Nanobody variants against a Chloroflexota thioredoxin family protein

The target is a thioredoxin family protein from Chloroflexota.

Target sequence: MEIQLLYFEDCPSWQNALSNLRTVLKEIDLNIEINLREVKSDKEAQETKFLGSPSFQLNGQDFWHEERQSYWMNCRVYITPEGLKGWPTIEILRQKLVELITDKENIK

Starting nanobody (VHH), numbered sequentially along the chain: QLQLVESGGGLVQAGGSLRLSCTASGSVYYMGWFRQGPGKEREFVAYILWGSGIAYYADSVKGRFTISRDNAKNTLYLQMNSLKSEDTAVYYCAALADDDFDSSVWGKGTRVTVSS

Modelled complex:
């Protein structure tokens, strides 16, 4: 089980996203390494189906997957109860991560 | 400090149209509209990436509302067509500044009332 944080350096929110992800992983007692991956080209964005910086993937699948006709280097907007943000809140991340882990356990 | 000023709210009959405006006092990365109806929680309406102009909409307004921007005037617009009573709300402009991604900046809101 591997979590990747994909980012584009020109979108500075990825540092806040990393901090929040670390907080959630500690909170739910998951010992999973976070792999940081800088997306450096539109070609790499296509290969990874990059939805903008920052993005979170569990085993290569985005936490909030959406299918697009094309992918490119850009910043991602998260819609939260507090408004638009460049990263998801701890509560949003917690709910999604627990959901994804529960789904993996329930597949059997 | 980034400030947002909305305008264009008012009373309109069901099926009618209104255009909301929001002018920002500084650089923004994202701008969008939220709304809060009577007795309801604030909900997302639409946002636009300022650089690219790519727009995203809540399902409840797709096909009826159009978000746009004018870079020269630093102004966000929301064209609302085919208005329904359910669209009655205070509409808030929200933005993320280029240098502060921790929290949205909010306007004071503009009231839209859709009468039957």
């Amino acid at each position: 089980m591997e979590i990747q944080l994909l980012y584009f350096e020109d979108c500075p929110s990825w540092q806040n996203a990393l901090s929040n992800l670390r907080t959630v992983l500690k909170e739910i007692d998951l010992n999973i390494e976070i792999n940081l991956r800088e997306v450096k080209s539109d070609k790499e964005a296509q290969e990874t189906k990059f939805l903008g910086s920052p993005s979170f993937q569990l085993n290569g699948q985005d936490f909030w997957h959406e299918e697009r006709q094309s992918y490119w280097m850009n910043c991602r907007v998260y819609i939260t109860p507090e408004g638009l943000k460049g990263w998801p809140t701890i509560e949003i991340l917690r709910q999604k991560l627990v959901e994804l882990i529960t789904d993996k356990e329930n597949i059997k | 400090q980034l400030q947002l000023v909305e305008s264009g709210g008012g009373l309109v009959q069901a099926g009618g149209s209104l255009r909301l405006s929001c002018t920002a006092s500084g650089s923004v990365y994202y701008m969008g509209w939220f709304r809060q109806g009577p007795g309801k929680e604030r909900e997302f309406v639409a946002y636009i990436l300022w650089g690219s102009g790519i727009a995203y909409y809540a399902d409840s307004v797709k096909g009826r509302f159009t978000i746009s921007r004018d870079n020269a005037k630093n102004t966000l617009y929301l064209q609302m067509n085919s208005l329904k009573s359910e669209d009655t709300a205070v509409y808030y402009c929200a933005a993320l500044a280029d240098d502060d991604f921790d929290s949205s900046v909010w306007g004071k809101g503009t009231r839209v009332t859709v009468s039957s």

All structures and binding changes described here are computed predictions, not laboratory measurements.

Design 1. Mutating binder Tyr29 to Phe and Leu96 to Gln leaves predicted affinity about the same. Tyr29 rests against target Cys75, whereas Phe29 only grazes target Asp10, and Gln96 loosens the packing that leucine makes with target Leu84 and Lys85. Binder Tyr30 shifts from target Cys75 and Arg76 to Leu84 and the Gly86 backbone, which may compensate. The starting nanobody remains the parent sequence.

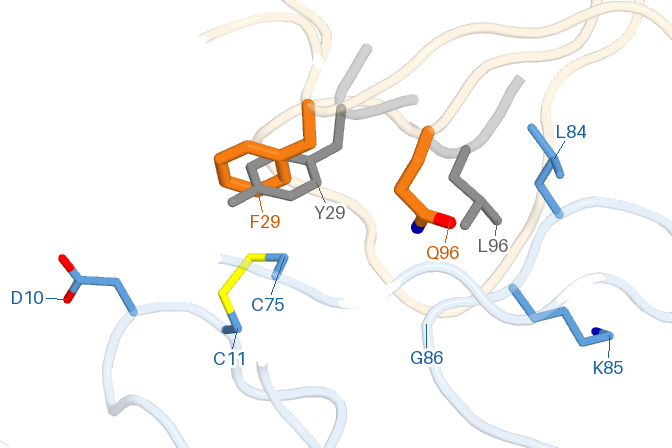
Binder Tyr29 to Phe and Leu96 to Gln, with old side chains in gray, new ones in orange, and target residues including Asp10, Cys75, Leu84 and Lys85 in blue. Here and below, any dashes link polar atoms that lie close in one sampled model; the text follows the consensus of the predictions, so the two can differ.

Design 2. Ile54 to Asn with Ala55 to Thr gives a large predicted gain. Residue 54 lies against target Trp72 before and after, and residue 55 has no lasting target contact, so the local contacts do not explain the result. Elsewhere, binder Tyr29 and Phe101 gain hydrogen bonds to the backbone of target Cys75 and Gly86, respectively, and binder Tyr56 reaches target Ile79. Binder Tyr30 loses its bond to target Arg76, but the nanobody may sit better overall. Both mutations enter the parent sequence.

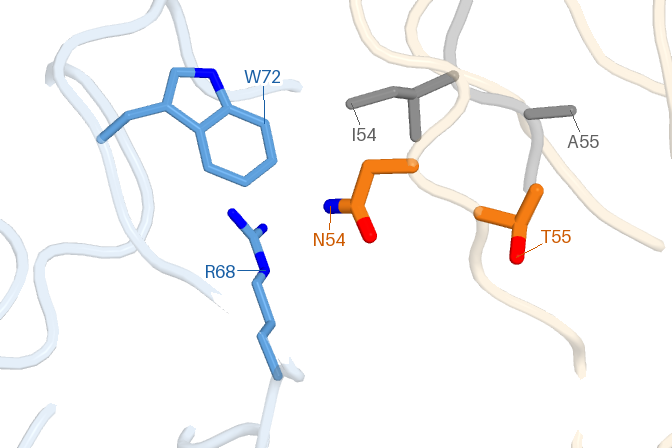
Binder Ile54 to Asn and Ala55 to Thr, with target Arg68 and Trp72.

Design 3. Tyr30 to Trp and Ser104 to Asn are strongly disfavored by the calculation. In the parent sequence, Tyr30 hydrogen bonds to the backbone of target Cys75, and Ser104 to that of target Leu84. Larger side chains may not fit so close to the target's main chain, but the model cannot place this variant reliably, so its contacts are unknown. Neither mutation is kept.

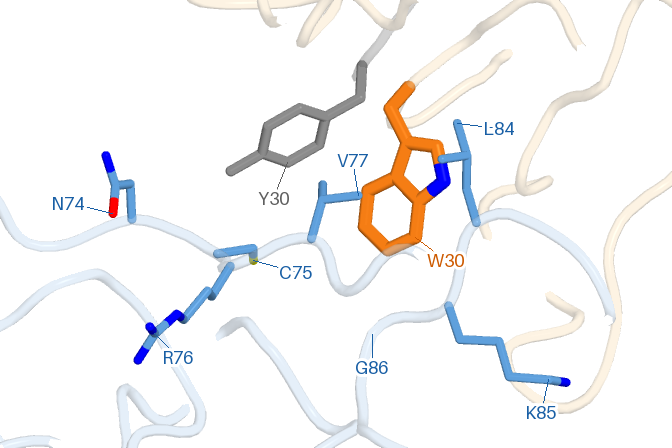
Binder Tyr30 to Trp, with target Cys75, Arg76, Val77 and Leu84.

Design 4. With Tyr30 to Glu and Leu49 to Arg, the modelled interaction is essentially unchanged. Glu30 still touches target Val77 but lacks the bond to target Cys75. Residue 49 moves from target Asn74 to Arg68, bringing like charges together. New contacts, including a hydrogen bond from binder Tyr56 to target Glu66 and packing of binder Tyr29 and Leu96 against target Val77, may offset these costs. The parent sequence stays as it is.

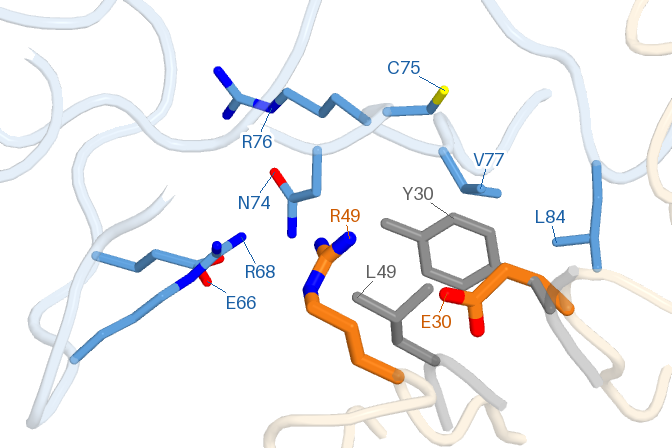
Binder Tyr30 to Glu and Leu49 to Arg, with target Glu66, Arg68, Asn74, Cys75 and Val77.

Design 5. Tyr56 to Phe plus Leu96 to Phe makes predicted affinity fall sharply. Tyr56 normally contacts target Ile79, and Leu96 lies against target Leu84 and Lys85. The variant has no dependable binding geometry, so the missing hydroxyl at 56 and the added bulk at 96 are both possible causes. The pair is dropped.

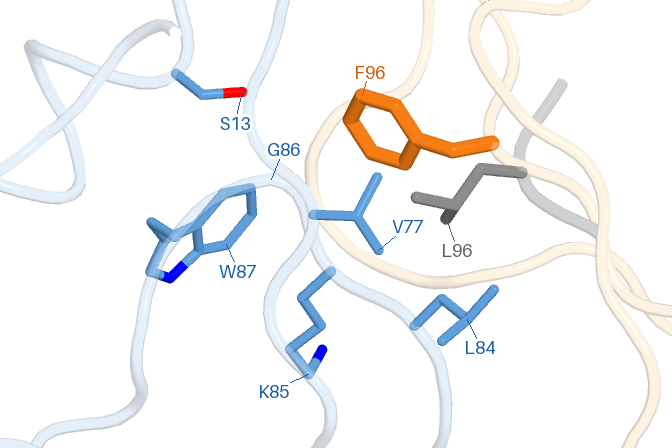
Binder Leu96 to Phe, with target Val77, Leu84, Lys85 and Gly86.

Design 6. Asn54 to Tyr and Asp102 to Tyr make the nanobody more likely to bind, by the model. Tyr54 keeps the contact with target Trp72, adds packing against target Arg68, and hydrogen bonds to target Glu66 and Arg68. A ring with a polar tip plausibly suits this mixed aromatic and charged patch. Tyr102 gives up the salt bridge to target Lys85 but retains the backbone hydrogen bond to it and the contact with target Trp87. Both mutations are carried forward.

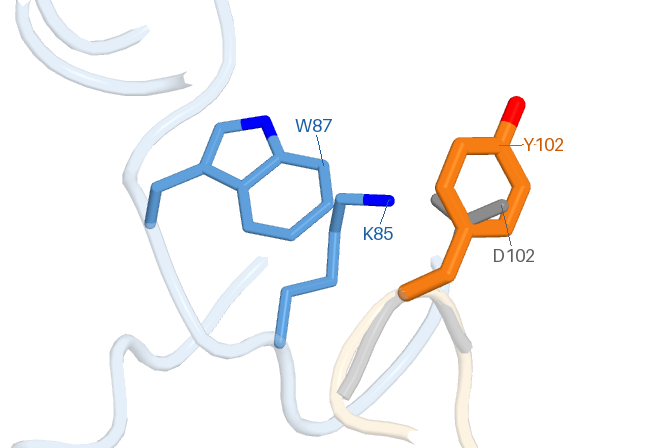
Binder Asp102 to Tyr, with target Lys85 and Trp87.

Design 7. Leu49 to Met and Tyr54 to Arg bring a large predicted loss. Leu49 only brushes target Trp72 and Asn74, while Tyr54 engages target Glu66, Arg68 and Trp72. Arginine would remove the ring and could be repelled by target Arg68, although the variant's placement is too uncertain to confirm this. The parent sequence is retained.

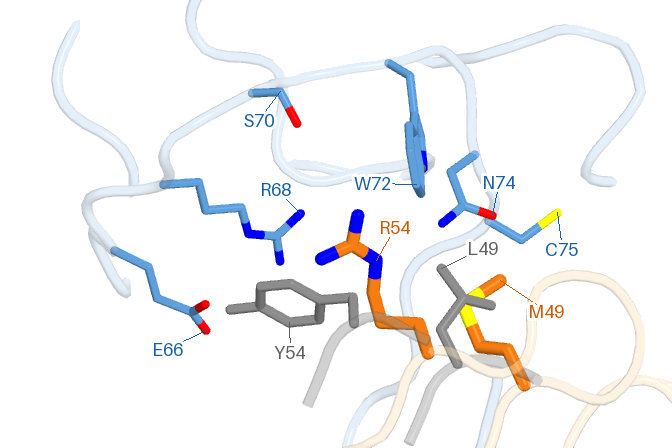
Binder Leu49 to Met and Tyr54 to Arg, with target Glu66, Arg68, Trp72 and Asn74.

Design 8. After Leu49 to Ile and Tyr102 to Leu, the modelled interaction gets much weaker. Ile49 keeps a glancing contact with target Asn74, and Leu102 meets target Lys85 and Trp87 as tyrosine does. Binder Phe101 trades packing against target Gly86 for Pro12, and binder Tyr30 gains a bond to the target Arg76 backbone. These modest shifts do not account for so large a loss. Neither mutation is adopted.

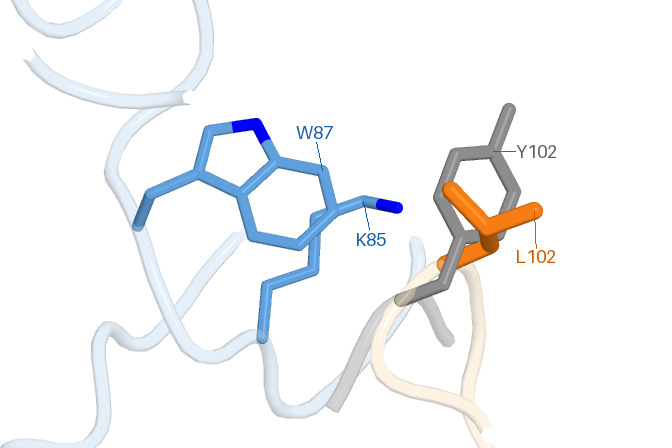
Binder Tyr102 to Leu, with target Lys85 and Trp87.

Design 9. Gly32 to Asn with Tyr54 to Phe leaves the nanobody far less likely to bind, by the model. Gly32 sits just within reach of target Leu84, where there may be little room for a side chain. Phe54 lacks the hydroxyl that lets tyrosine hydrogen bond to target Glu66 and Arg68. Either change could matter, and no trustworthy complex emerges to show their effects. Both are set aside.

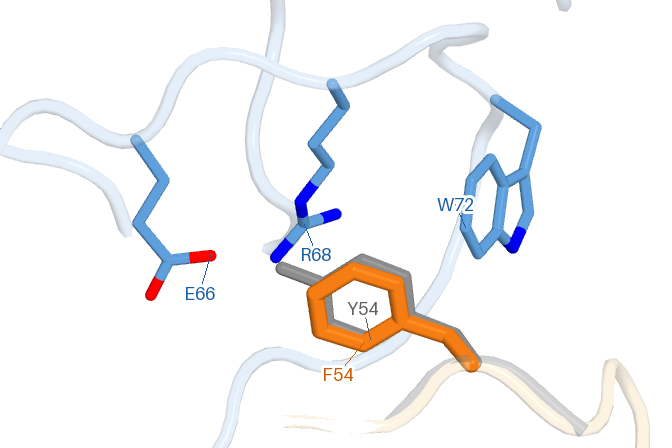
Binder Tyr54 to Phe, with the variant laid onto the parent sequence's pose beside target Glu66, Arg68 and Trp72.

Design 10. For Tyr30 to Trp and Gly32 to Glu, predicted affinity falls steeply. Trp30 loses the bond to target Cys75 and lies against target Val77, Leu84 and Lys85, while Glu32 contacts target Leu84 and bonds to its backbone. Binder Leu96 loses its own packing against target Leu84 and Lys85, which suggests that the larger side chains crowd it out. The parent sequence is unchanged.

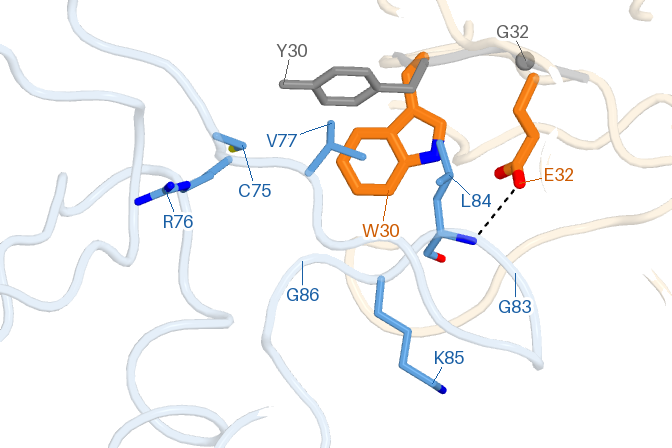
Binder Tyr30 to Trp and Gly32 to Glu, with target Cys75, Val77, Leu84 and Lys85.

Design 11. Tyr54 to Arg together with Phe101 to Pro is heavily disfavored by the calculation. The pair removes the tyrosine that meets target Glu66, Arg68 and Trp72, and the ring that covers target Cys75 and Gly86. Proline also restricts the main chain and has no amide hydrogen, which could disrupt the backbone bond from residue 101 to target Gly86. This remains an inference, as the model does not settle on a bound arrangement. Neither mutation goes forward.

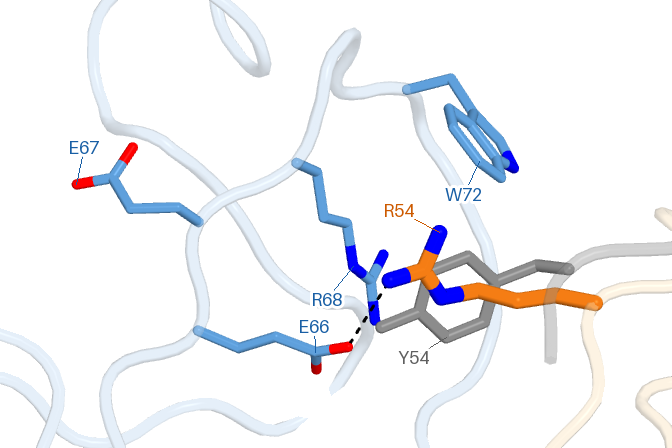
Binder Tyr54 to Arg, with target Glu66, Arg68 and Trp72.

Design 12. With Tyr30 to Ala and Tyr102 to Asp, predicted affinity rises. Ala30 gives up the bond to target Cys75 and only skims target Val77 and Leu84. However, binder Tyr29 and Leu49 now reach target Val77, and binder Ser52 meets target Trp72, so the smaller residue may let its neighbors close in. Asp102, the starting residue, restores the salt bridge to target Lys85. Either change may contribute, and both join the parent sequence.

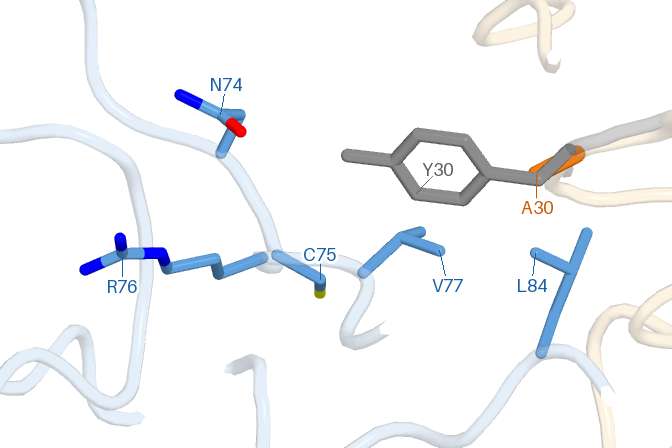
Binder Tyr30 to Ala, with target Cys75, Arg76, Val77 and Leu84.

Design 13. Tyr29 to Leu and Leu49 to Arg produce a large predicted loss. Leu29 still contacts target Cys75 and Val77 but loses the bond to the Cys75 backbone. Arg49 bonds to that backbone instead and leaves target Val77, while binder Ser52 and Tyr54 both come away from target Trp72. The replacement hydrogen bond apparently does not make up for the lost packing. The pair is not kept.

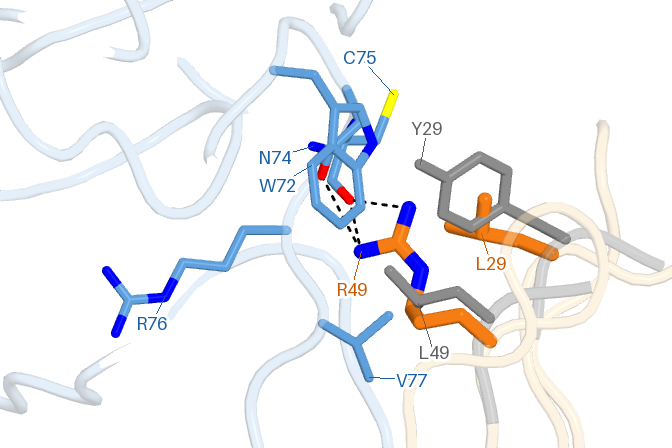
Binder Tyr29 to Leu and Leu49 to Arg, with target Trp72, Cys75 and Val77.

Design 14. Combining Tyr29 to Leu with Tyr47 to Trp makes the modelled interaction far weaker. Leu29 loses the bond to target Cys75 and the contact with target Val77, whereas Trp47 covers target Val77, Ile79 and Leu84 as tyrosine does. Binder Leu49, Ser52 and Phe101 also lose packing. Leu29 is a plausible common cause here and in design 13, though it is never tested alone. The parent sequence stands.

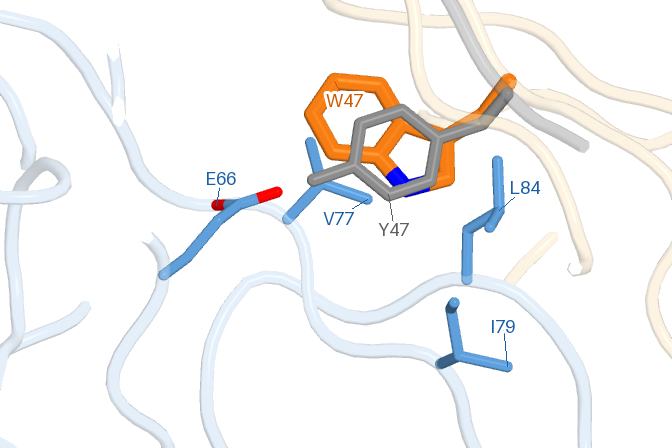
Binder Tyr47 to Trp, with target Val77, Ile79 and Leu84.

Design 15. Tyr54 to Glu and Phe101 to Ile lower predicted affinity. Glu54 holds none of tyrosine's contacts with target Glu66, Arg68 and Trp72, perhaps because it lacks the ring and shares the charge of Glu66. Ile101 keeps the contact with target Cys75 and the backbone bond to target Gly86, but no longer packs against that glycine. New hydrogen bonds from binder Asp102 and Ser103 seem insufficient to compensate. Both mutations are discarded.

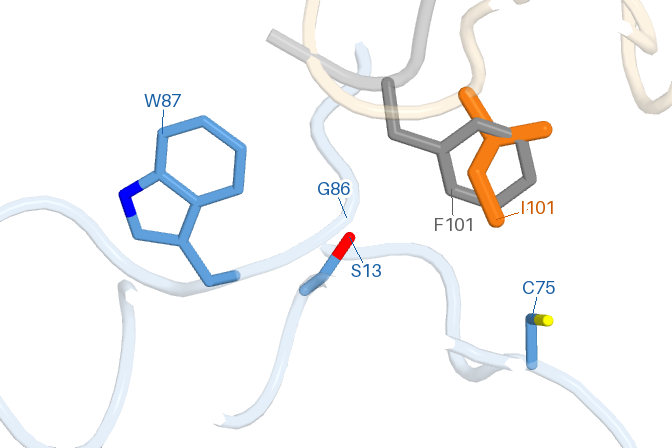
Binder Phe101 to Ile, with target Ser13, Cys75, Gly86 and Trp87.

Design 16. Tyr47 to Ala with Phe101 to Leu is disfavored by the calculation. Tyr47 spans target Val77, Ile79 and Leu84, but alanine scarcely reaches Leu84, probably leaving this hydrophobic surface less covered. Leu101 keeps the backbone bond to target Gly86 without packing against it. Binder Tyr56 gains hydrogen bonds to target Glu66 and Arg68, but binder Tyr54 leaves target Trp72 and binder Asp102 loses its salt bridge. The parent sequence is kept.

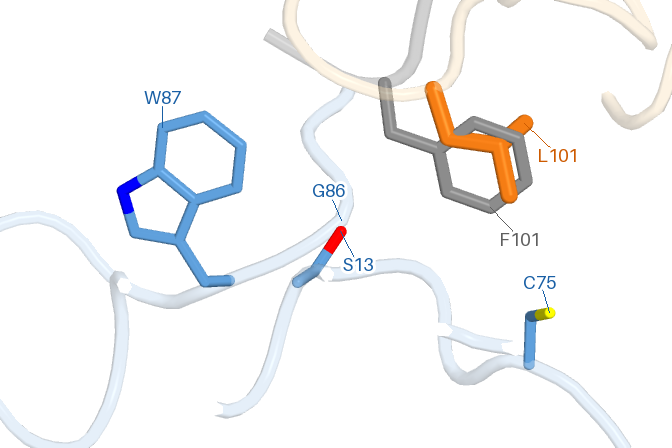
Binder Phe101 to Leu, with target Ser13, Cys75, Gly86 and Trp87.

Design 17. Leu96 to Trp and Ser104 to His make binding much less likely, by the model. Trp96 touches target Val77, Leu84 and Lys85 as leucine does, while the hydrogen bond from residue 104 moves from the backbone of target Leu84 to that of Glu82. Binder Tyr29 and Leu49 lose target Val77, and binder Phe101 loses its backbone bond to target Gly86. The added bulk may be wedging the surfaces apart. Neither mutation is retained.

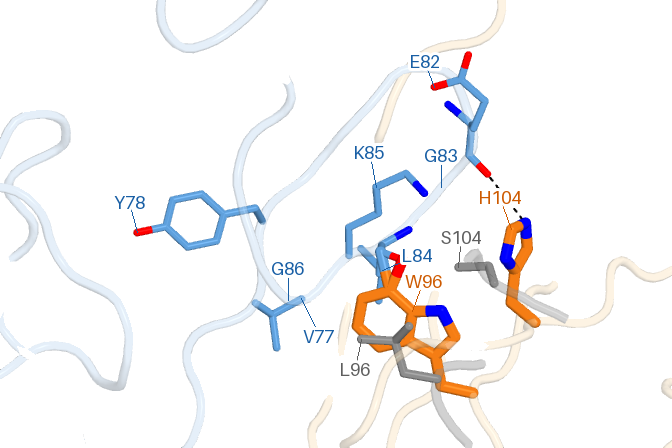
Binder Leu96 to Trp and Ser104 to His, with target Val77, Glu82, Leu84, Lys85 and Gly86.

The best sequence overall is design 12, which has a confidently modelled interface and a large predicted gain over the starting nanobody. Its net mutations are Tyr30 to Ala, Ile54 to Tyr and Ala55 to Thr.

Final sequence: QLQLVESGGGLVQAGGSLRLSCTASGSVYAMGWFRQGPGKEREFVAYILWGSGYTYYADSVKGRFTISRDNAKNTLYLQMNSLKSEDTAVYYCAALADDDFDSSVWGKGTRVTVSS

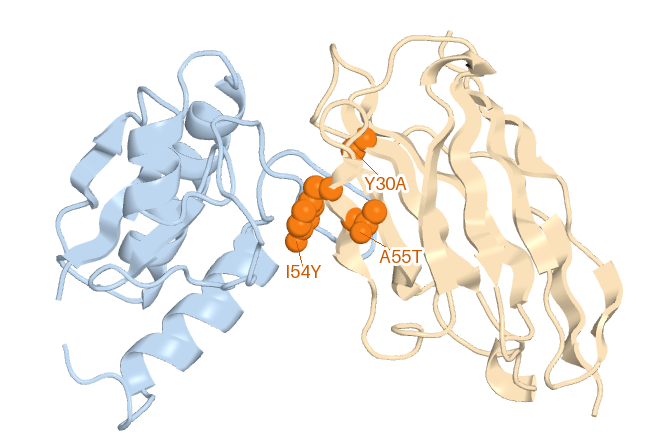
The whole final complex, with the target in pale blue, the binder in pale orange, and the changed binder side chains Ala30, Tyr54 and Thr55 as orange spheres.

The predictions favor a binder that covers the target's hydrophobic loop residues Val77, Ile79 and Leu84 and hydrogen bonds to the nearby backbone. Binder Phe34, Phe44, Tyr47, Leu49, Tyr56 and Leu96 provide the aromatic and aliphatic cover, with binder Trp106 against target Glu82 and Gly83. Around this core, the favored binder residues are tyrosine at 29 to bond to target Cys75, phenylalanine at 101 to lie over target Cys75 and Gly86, and a small polar serine at 104 to bond to target Leu84. Tyrosine at 54 suits the patch formed by target Glu66, Arg68 and Trp72. Aspartate at 102 pairs with target Lys85, although tyrosine also appears there in a favored design. Binder position 30 can be as small as alanine, and Thr55 is carried along without a direct role at the interface.

The calculation disfavors designs with tryptophan at binder position 30, larger residues at 32 or 104, aromatic rings at 96, leucine at 29, or alanine at 47, as well as every tested replacement of Tyr54 or Phe101. Because all mutations come in pairs, these preferences for individual positions are inferences. Overall, the predictions favor close packing with the backbone hydrogen bonds preserved over extra bulk in the center of the interface.